The target was an Lrp/AsnC ligand binding domain-containing protein from unclassified Theionarchaea.

Target sequence: MTANFVIPQDVQRFFVLVDVEPGQEDAVMERLTQFPETKEIHLIAGKHDILLCIDIEKKILEESLEKGLKFIKGKIRPLSGVRDTDTLTVGKTFIRKAP

Starting antibody Fv (heavy chain H: and light chain L:, each numbered sequentially; target residues carry no prefix): VH: QVQLVQSGAEVKKPGSSVKVSCKASGGSSGVFFIGWVRQAPGQGLEWVGSVDIIEGTANYARKFQGRVTITADKSSNIAYMELTSLRFEDTAVYYCARIRVYFGEEGRGLFSRVLAVWGQGTTVTVSS VL: QSALTQPPSASGSPGQSVTISCTGTYNDVIYLGSVSWYQQHAGKVPKLMIFEVNKRPSGVPDRFSGSKSGNTASLTVSGLQAEDEADYYCSSYDSDKQSFVFGGGTKLTVL

The two are predicted to dock like this:
Amino acid sequence: MTANFVIPQDVQRFFVLVDVEPGQEDAVMERLTQFPETKEIHLIAGKHDILLCIDIEKKILEESLEKGLKFIKGKIRPLSGVRDTDTLTVGKTFIRKAP
Amino acid sequence: QVQLVQSGAEVKKPGSSVKVSCKASGGSSGVFFIGWVRQAPGQGLEWVGSVDIIEGTANYARKFQGRVTITADKSSNIAYMELTSLRFEDTAVYYCARIRVYFGEEGRGLFSRVLAVWGQGTTVTVSS
Amino acid sequence: QSALTQPPSASGSPGQSVTISCTGTYNDVIYLGSVSWYQQHAGKVPKLMIFEVNKRPSGVPDRFSGSKSGNTASLTVSGLQAEDEADYYCSSYDSDKQSFVFGGGTKLTVL
């Protein structure tokens, strides 16, 4: 799915602000690509180092939120070079389509 | 600059095992994904599996599940591929390759993977 | 079964152009936007020639080019030279299986 212009369906989206150990930005970005859940990775400026977008399959509504938080805690936070994460659960998405 | 140097040729009997090493030098110390590709005589390229040298996480092609083990020693930057219960048809050149990730430039956070740097290959011959 | 199909052979005369196709077996099952091409001379290791459909690594001549149309990626070798005679493989990465997939290879003969 390459859909910058499609409202996400059948997934629960999370944005994860990732703080990394100094000098580990590129390594952590590459490591994050190994997960099929990873949809976007951005090197950002400011308080945090990486903005990660992940999607979790939404077969059963209440389970998708728990599954996403477990994935972040179990797979993202333990990665070498990751210092901390801050999770933003997405509630509603609007995407403006290009003309 | 990443360089990959593999262990030397092996001659093995059917039913035995072989373990091929791939030492990576140069490049970043943070991430090293090593893939394994084999090529039987006169045949094409066939994916075997991969390992993250740092995390130790491996993935295997379905064909080799149960017979292959891919491991890594992060302190020495060496990846290993062990293939068990060898058959005559396992005779091939086994390559390791560095998997590289390229991130898109359009700010959309897209990425792709390639086998950017290849080892010299290790010939494994299974004969009685 | 291979998810990427290549013709088994291709040929051309010195100075001509030859195009090698790589077609996904299922509609966009393998995301062709990440297609790469490898050259392998007889007895040598494969060498990356094209990545991300149409990008060349440093040191690869610009007479090697890539393109995509629909579910088919193409490698074009223009200005054929004798040293272009080799096997050419397309490849893509299947993120769900966390595995590379290779086409069956195309033997390019320079007549």

All structures and effects on binding were computed, and none was tested experimentally.

## Round 1: H:E55W

H:Glu55, in CDR-H2, lay against the target's Arg31, formed a salt bridge with it and hydrogen-bonded to the Ser80 backbone. When H:E55W was applied, predicted binding went down, and the starting design remained the baseline. The variant could not be placed reliably, plausibly because a bulky, neutral indole cannot replace a carboxylate beside arginine.

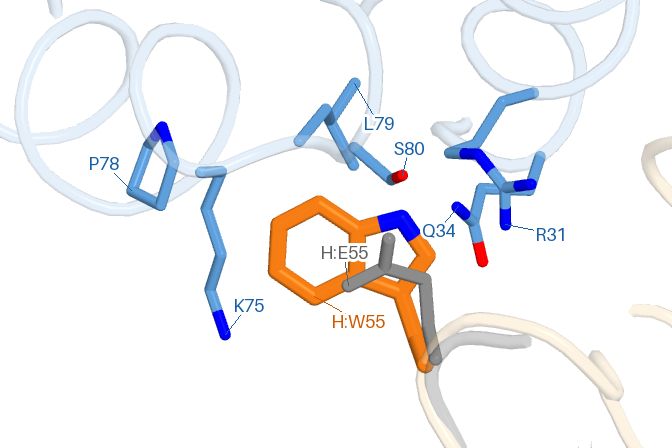
H:E55W overlaid on the earlier pose near Arg31 and Ser80, with the old side chain gray, the new one orange and target residues blue. The close-ups each come from a single predicted structure, whose polar contacts are dashed; the discussion ignores those that don't recur across predictions.

## Round 2: H:R108T

H:Arg108, in CDR-H3, only grazed Glu40 and His42 on a target strand. With H:R108T, the modelled complex seemed more loosely bound, and the mutation was dropped. No dependable binding mode emerged, which the loss of such marginal contacts did not explain.

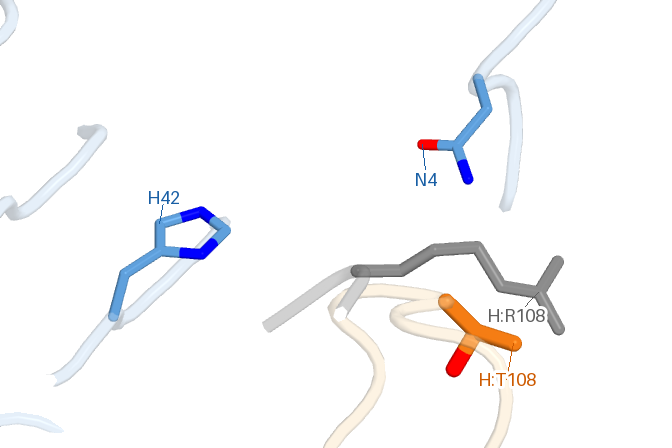
H:R108T overlaid on the earlier pose, with Asn4 and His42.

## Round 3: H:R108S

The same peripheral arginine was replaced by serine. The H:R108S variant was predicted to bind more strongly and became the baseline. Serine still brushed Glu40 and His42, while H:Arg113 gained packing against Gln34. Since threonine had fared differently, the loop may have preferred a small residue without β-branching.

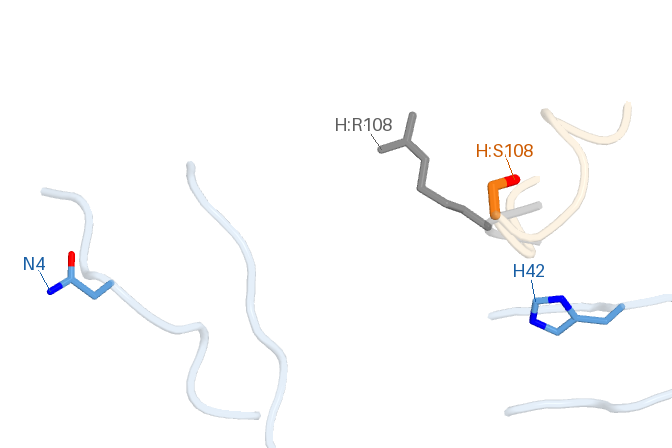
H:R108S with Asn4 and His42.

## Round 4: H:F33K + H:G109N + L:D96I

H:Phe33, in CDR-H1, rested on Glu30 and Arg31 of the target helix. H:Gly109 shared a backbone hydrogen bond with Ile41, and L:Asp96, in CDR-L3, skimmed Pro36. Once these mutations were applied, predicted binding fell sharply, and the baseline stood. The variant had no trustworthy pose. Lysine near Arg31 or an altered CDR-H3 backbone could have been responsible, but no mutation was isolated.

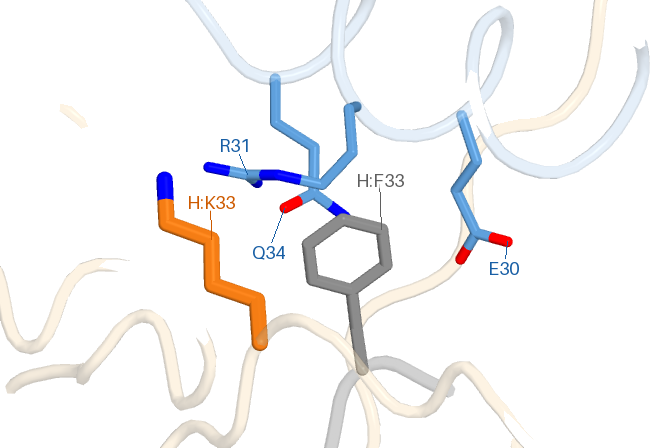
H:F33K with Glu30, Arg31 and Gln34.

## Round 5: H:F33L + H:R113K

H:Phe33 lay on Glu30 and Arg31, while H:Arg113, in CDR-H3, hydrogen-bonded to Thr33 and leaned on Gln34. With H:F33L + H:R113K, the modelled complex seemed far more tightly bound, and both mutations entered the baseline.

H:Leu33 packed against Gln34, and H:Lys113 hydrogen-bonded to Thr33, its backbone and Gln34. H:Thr57 gained packing and a backbone hydrogen bond with Gln34, and H:Gly30 regained its bond to Arg31. Losses included the H:Asp52 salt bridge to Arg31 and the L:Gln98 bond to the Gln34 backbone. Together, the smaller side chains may have let the loops close around Gln34.

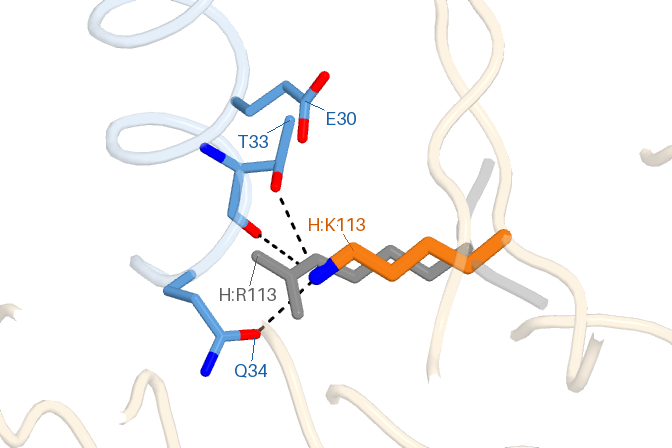
H:R113K with Glu30, Thr33 and Gln34.

## Round 6: H:G30K

H:Gly30, in CDR-H1, hydrogen-bonded to Arg31 through its backbone. The H:G30K variant was predicted to bind about as strongly and was not adopted. Lysine kept the same bond, suggesting that the main chain did the work here.

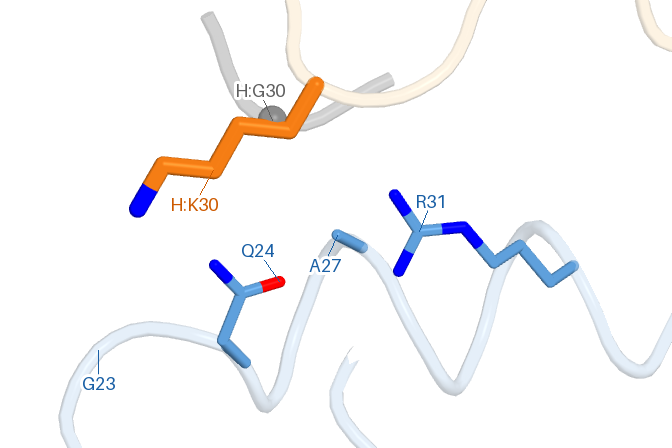
H:G30K with Gln24, Ala27 and Arg31.

## Round 7: H:G109L + H:L110V + H:F111L

In CDR-H3, H:Gly109 bonded to the Ile41 backbone, H:Leu110 lightly touched Lys39, and H:Phe111 packed against Thr33, Thr38 and Ile41. When all three were mutated, predicted binding dropped steeply, leaving the baseline unchanged. The modelled placement was uncertain. Losing glycine's backbone freedom or the aromatic surface may have unsettled the loop against the strand.

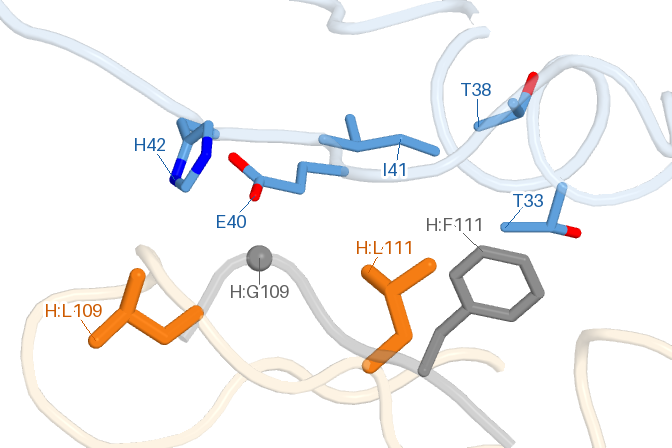
H:F111L and H:G109L with Thr33, Thr38 and Ile41.

## Round 8: H:N59G + H:S108D

H:Asn59, in CDR-H2, hydrogen-bonded to the Gln34 backbone, and H:Ser108 sat at the margin of Glu40 and His42. With H:N59G + H:S108D, the modelled complex seemed much more loosely bound, and the pair was discarded.

H:Gly59 made no lasting contact, and H:Thr57 lost its bond to Gln34. L:Gln98 traded its Thr33 backbone bond and Gln34 packing for a bond to the Gln34 backbone. H:Asp108 remained peripheral. Either the disturbed network or repulsion from Glu40 could have contributed.

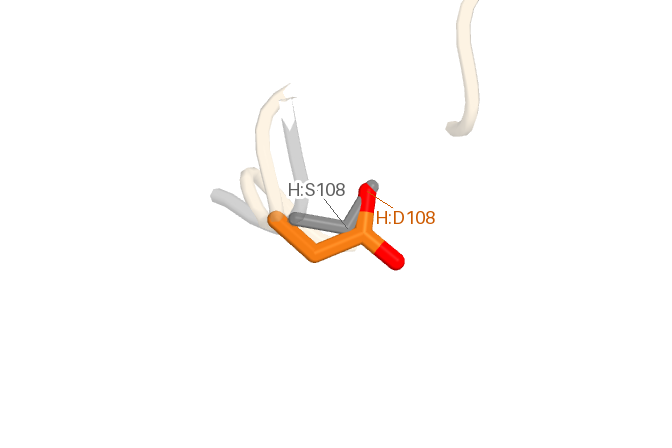
H:S108D, with no target residue close enough to draw.

## Round 9: H:L33G + H:G107Y + L:D96E

H:Leu33 packed against Gln34, H:Gly107 grazed His42, and L:Asp96 now formed a salt bridge with Lys39. The triple variant was predicted to bind far less strongly and was set aside.

L:Glu96 preserved the salt bridge, and H:Tyr107 added no firm contact. H:Gly33 lost Gln34 and merely brushed Glu30, while the backbone bonds from H:Gly30 and H:Thr57 disappeared, though the latter gained a side-chain bond to Gln34. A gap left by leucine was a plausible but unisolated cause.

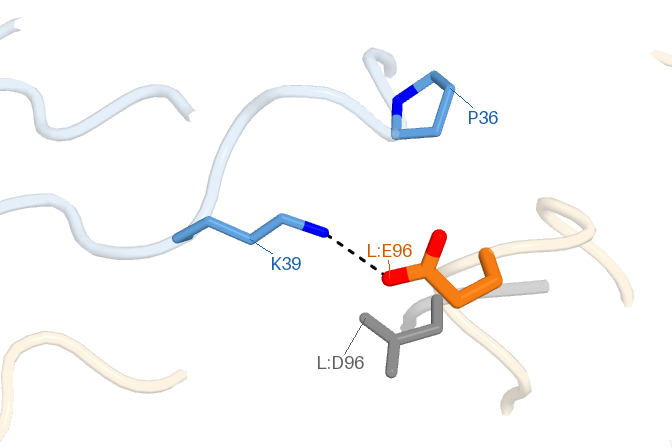
L:D96E with Pro36 and Lys39.

## Round 10: H:S50G

H:Ser50, in CDR-H2, made only faint contact with Gln34. When H:S50G was applied, predicted binding went down, and serine was retained. Glycine had no persistent contact, and both H:Thr57 and H:Asn59 lost their hydrogen bonds to Gln34, the former also losing its packing. Serine therefore probably helped to position its neighbours.

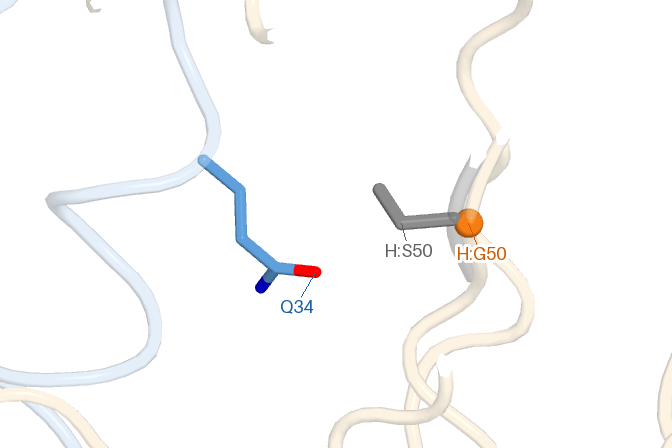
H:S50G with Gln34.

## Round 11: H:N59R + H:G109N

H:Asn59 and H:Gly109 bonded to the target backbone at Gln34 and Ile41, respectively. With H:N59R + H:G109N, the modelled complex seemed far more loosely bound, so neither was kept. No convincing pose was found. Both mutations enlarged residues lying close to the target's main chain, and either might have crowded it.

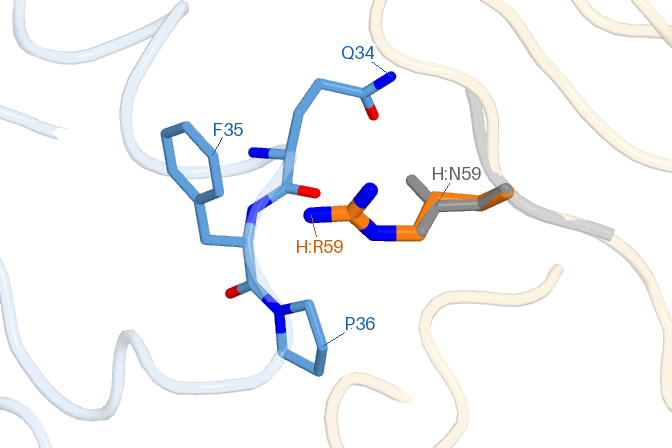
H:N59R overlaid on the earlier pose, with Gln34, Phe35 and Pro36.

## Round 12: H:F32L + L:G33A + L:Y93F

H:Phe32 in CDR-H1 and L:Gly33 in CDR-L1 had no regular target contact, while L:Tyr93 in CDR-L3 just reached Thr33. The triple variant was predicted to bind more strongly and became the baseline. None of the new residues touched the target consistently, although H:Glu55 gained packing against Ser80. The benefit may have come indirectly through loop conformation and could not be assigned to one mutation.

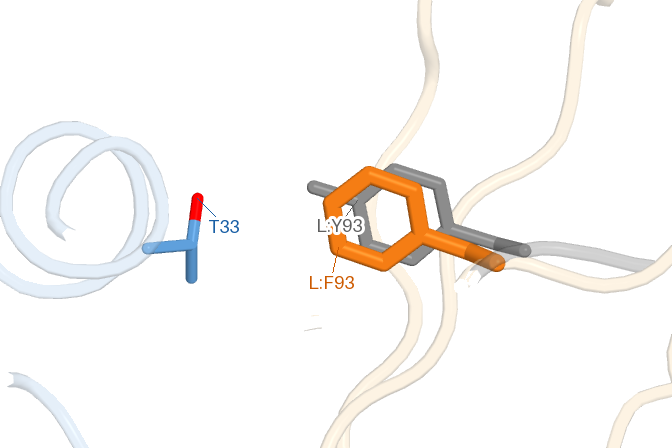
L:Y93F with Thr33.

## Round 13: H:G104S

H:Gly104, in CDR-H3, had no sustained contact with the target. When H:G104S was applied, predicted binding fell markedly, and glycine stayed. Serine made no stable contact either, but the binder adopted a different pose. The loop may have required backbone angles that glycine reaches more easily.

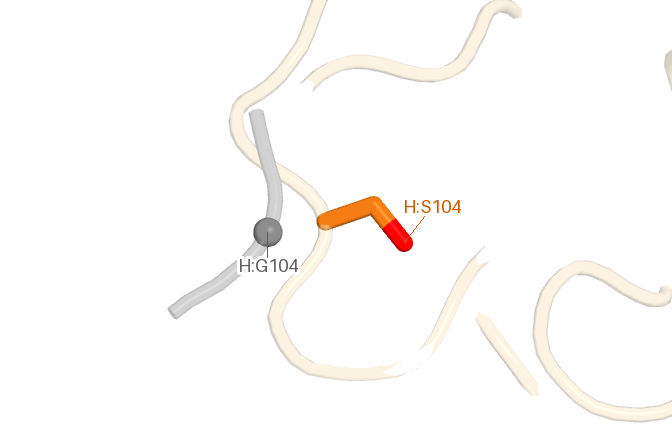
H:G104S with the old binder overlaid on the new pose and no target residue close enough to draw.

## Round 14: H:V51H + L:Y26F + L:Q98Y

H:Val51 skimmed Gln34, and L:Tyr26 skimmed Asn4. L:Gln98, in CDR-L3, hydrogen-bonded to the Thr33 backbone and packed along Gln34, Phe35 and Pro36. With these mutations, the modelled complex seemed much more loosely bound, and the baseline held.

H:His51 and L:Phe26 made no steady contact, and L:Tyr98 retained only packing on Gln34. Despite added CDR-H3 packing, the bonds from H:Gly30 to Arg31 and from H:Glu55 to the Ser80 backbone vanished. A rigid ring may have fitted the helix end less well than glutamine, although the other mutations could also have mattered.

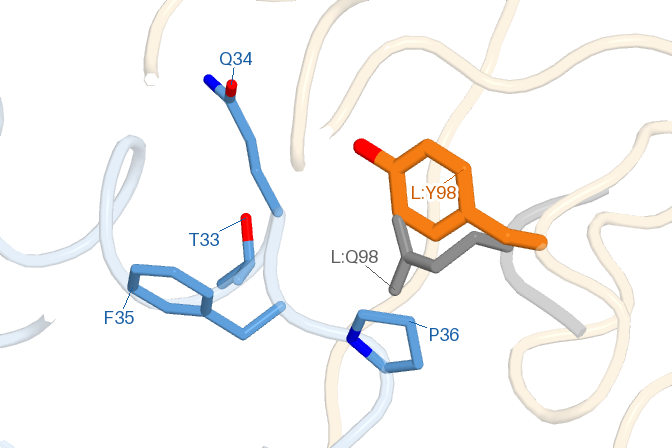
L:Q98Y with Thr33, Gln34, Phe35 and Pro36.

## Round 15: H:S50R + H:G109A

H:Ser50 lay at the edge of Gln34, and H:Gly109 bonded to the Ile41 backbone. The H:S50R + H:G109A variant was predicted to bind far less strongly and was not carried forward.

H:Arg50 packed against Gln34, and both it and H:Asp52 hydrogen-bonded to that residue, but the H:Asn59 bond and H:Thr57 packing were lost. H:Ala109 and H:Phe103 both lost contact with Ile41. The new bonds apparently did not offset the disruption at the two sites.

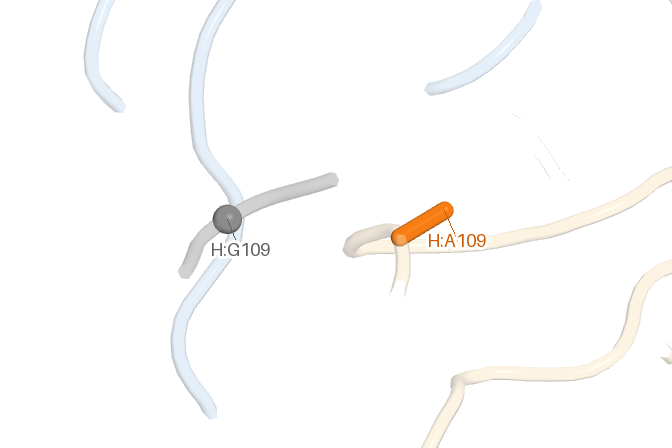
H:G109A with the old binder overlaid on the new pose and no target residue close enough to draw.

## Round 16: H:T57I

H:Thr57, in CDR-H2, packed against Gln34 and Phe35 and bonded to Gln34 through its backbone. When H:T57I was applied, predicted binding stayed about flat, and the baseline was kept. Isoleucine, also β-branched, preserved the packing but not the bond. H:Lys113 also lost its bond to Gln34, while H:Asp52 gained one along with packing, perhaps in compensation.

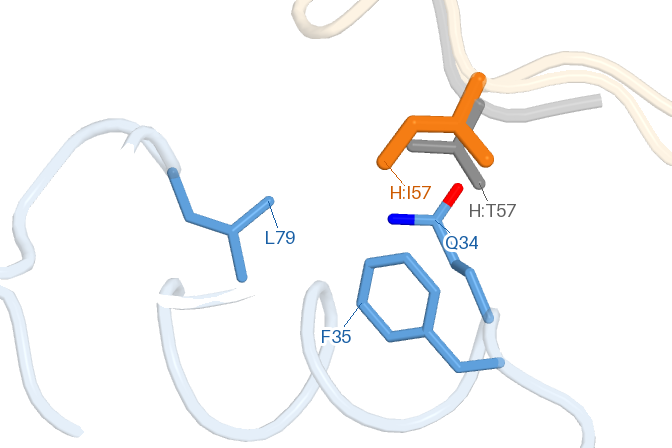
H:T57I with Gln34, Phe35 and Leu79.

## The final design and what the target favored

The best design came from round 12 and carried H:F32L + H:F33L + H:R108S + H:R113K + L:G33A + L:Y93F. It had a confidently modelled interface and was predicted to bind far more strongly than the starting design.

Final sequence: VH: QVQLVQSGAEVKKPGSSVKVSCKASGGSSGVLLIGWVRQAPGQGLEWVGSVDIIEGTANYARKFQGRVTITADKSSNIAYMELTSLRFEDTAVYYCARIRVYFGEEGSGLFSKVLAVWGQGTTVTVSS VL: QSALTQPPSASGSPGQSVTISCTGTYNDVIYLASVSWYQQHAGKVPKLMIFEVNKRPSGVPDRFSGSKSGNTASLTVSGLQAEDEADYYCSSFDSDKQSFVFGGGTKLTVL

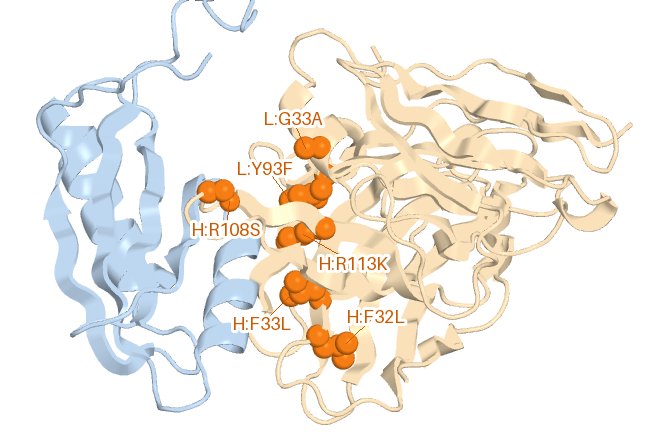
The whole final complex, with the target pale blue, the binder pale orange and side chains that differ from the start as orange spheres.

The predictions favored enclosing Thr33 and Gln34 at the end of the target helix. Leucine at H:33 and lysine at H:113 worked as a pair, alongside hydrogen-bonding amides at H:59 and L:98, a supporting serine at H:50 and threonine or isoleucine at H:57. Arg31 was well matched by glutamate at H:55, and Lys39 by an acidic residue at L:96. Hydrophobic packing came from H:Val31 and H:Val101 on the helix, and from H:Phe103 and H:Phe111, which bridged it to Ile41.

In CDR-H3, the models preferred serine at H:108 and glycine at H:104. Every variant lacking H:Gly109, the backbone partner of Ile41, also fared far worse, although each carried other mutations. The changes to avoid, on these predictions, were replacing those glycines, putting tryptophan at H:55 or threonine at H:108, and stripping away the side chains that surround Gln34.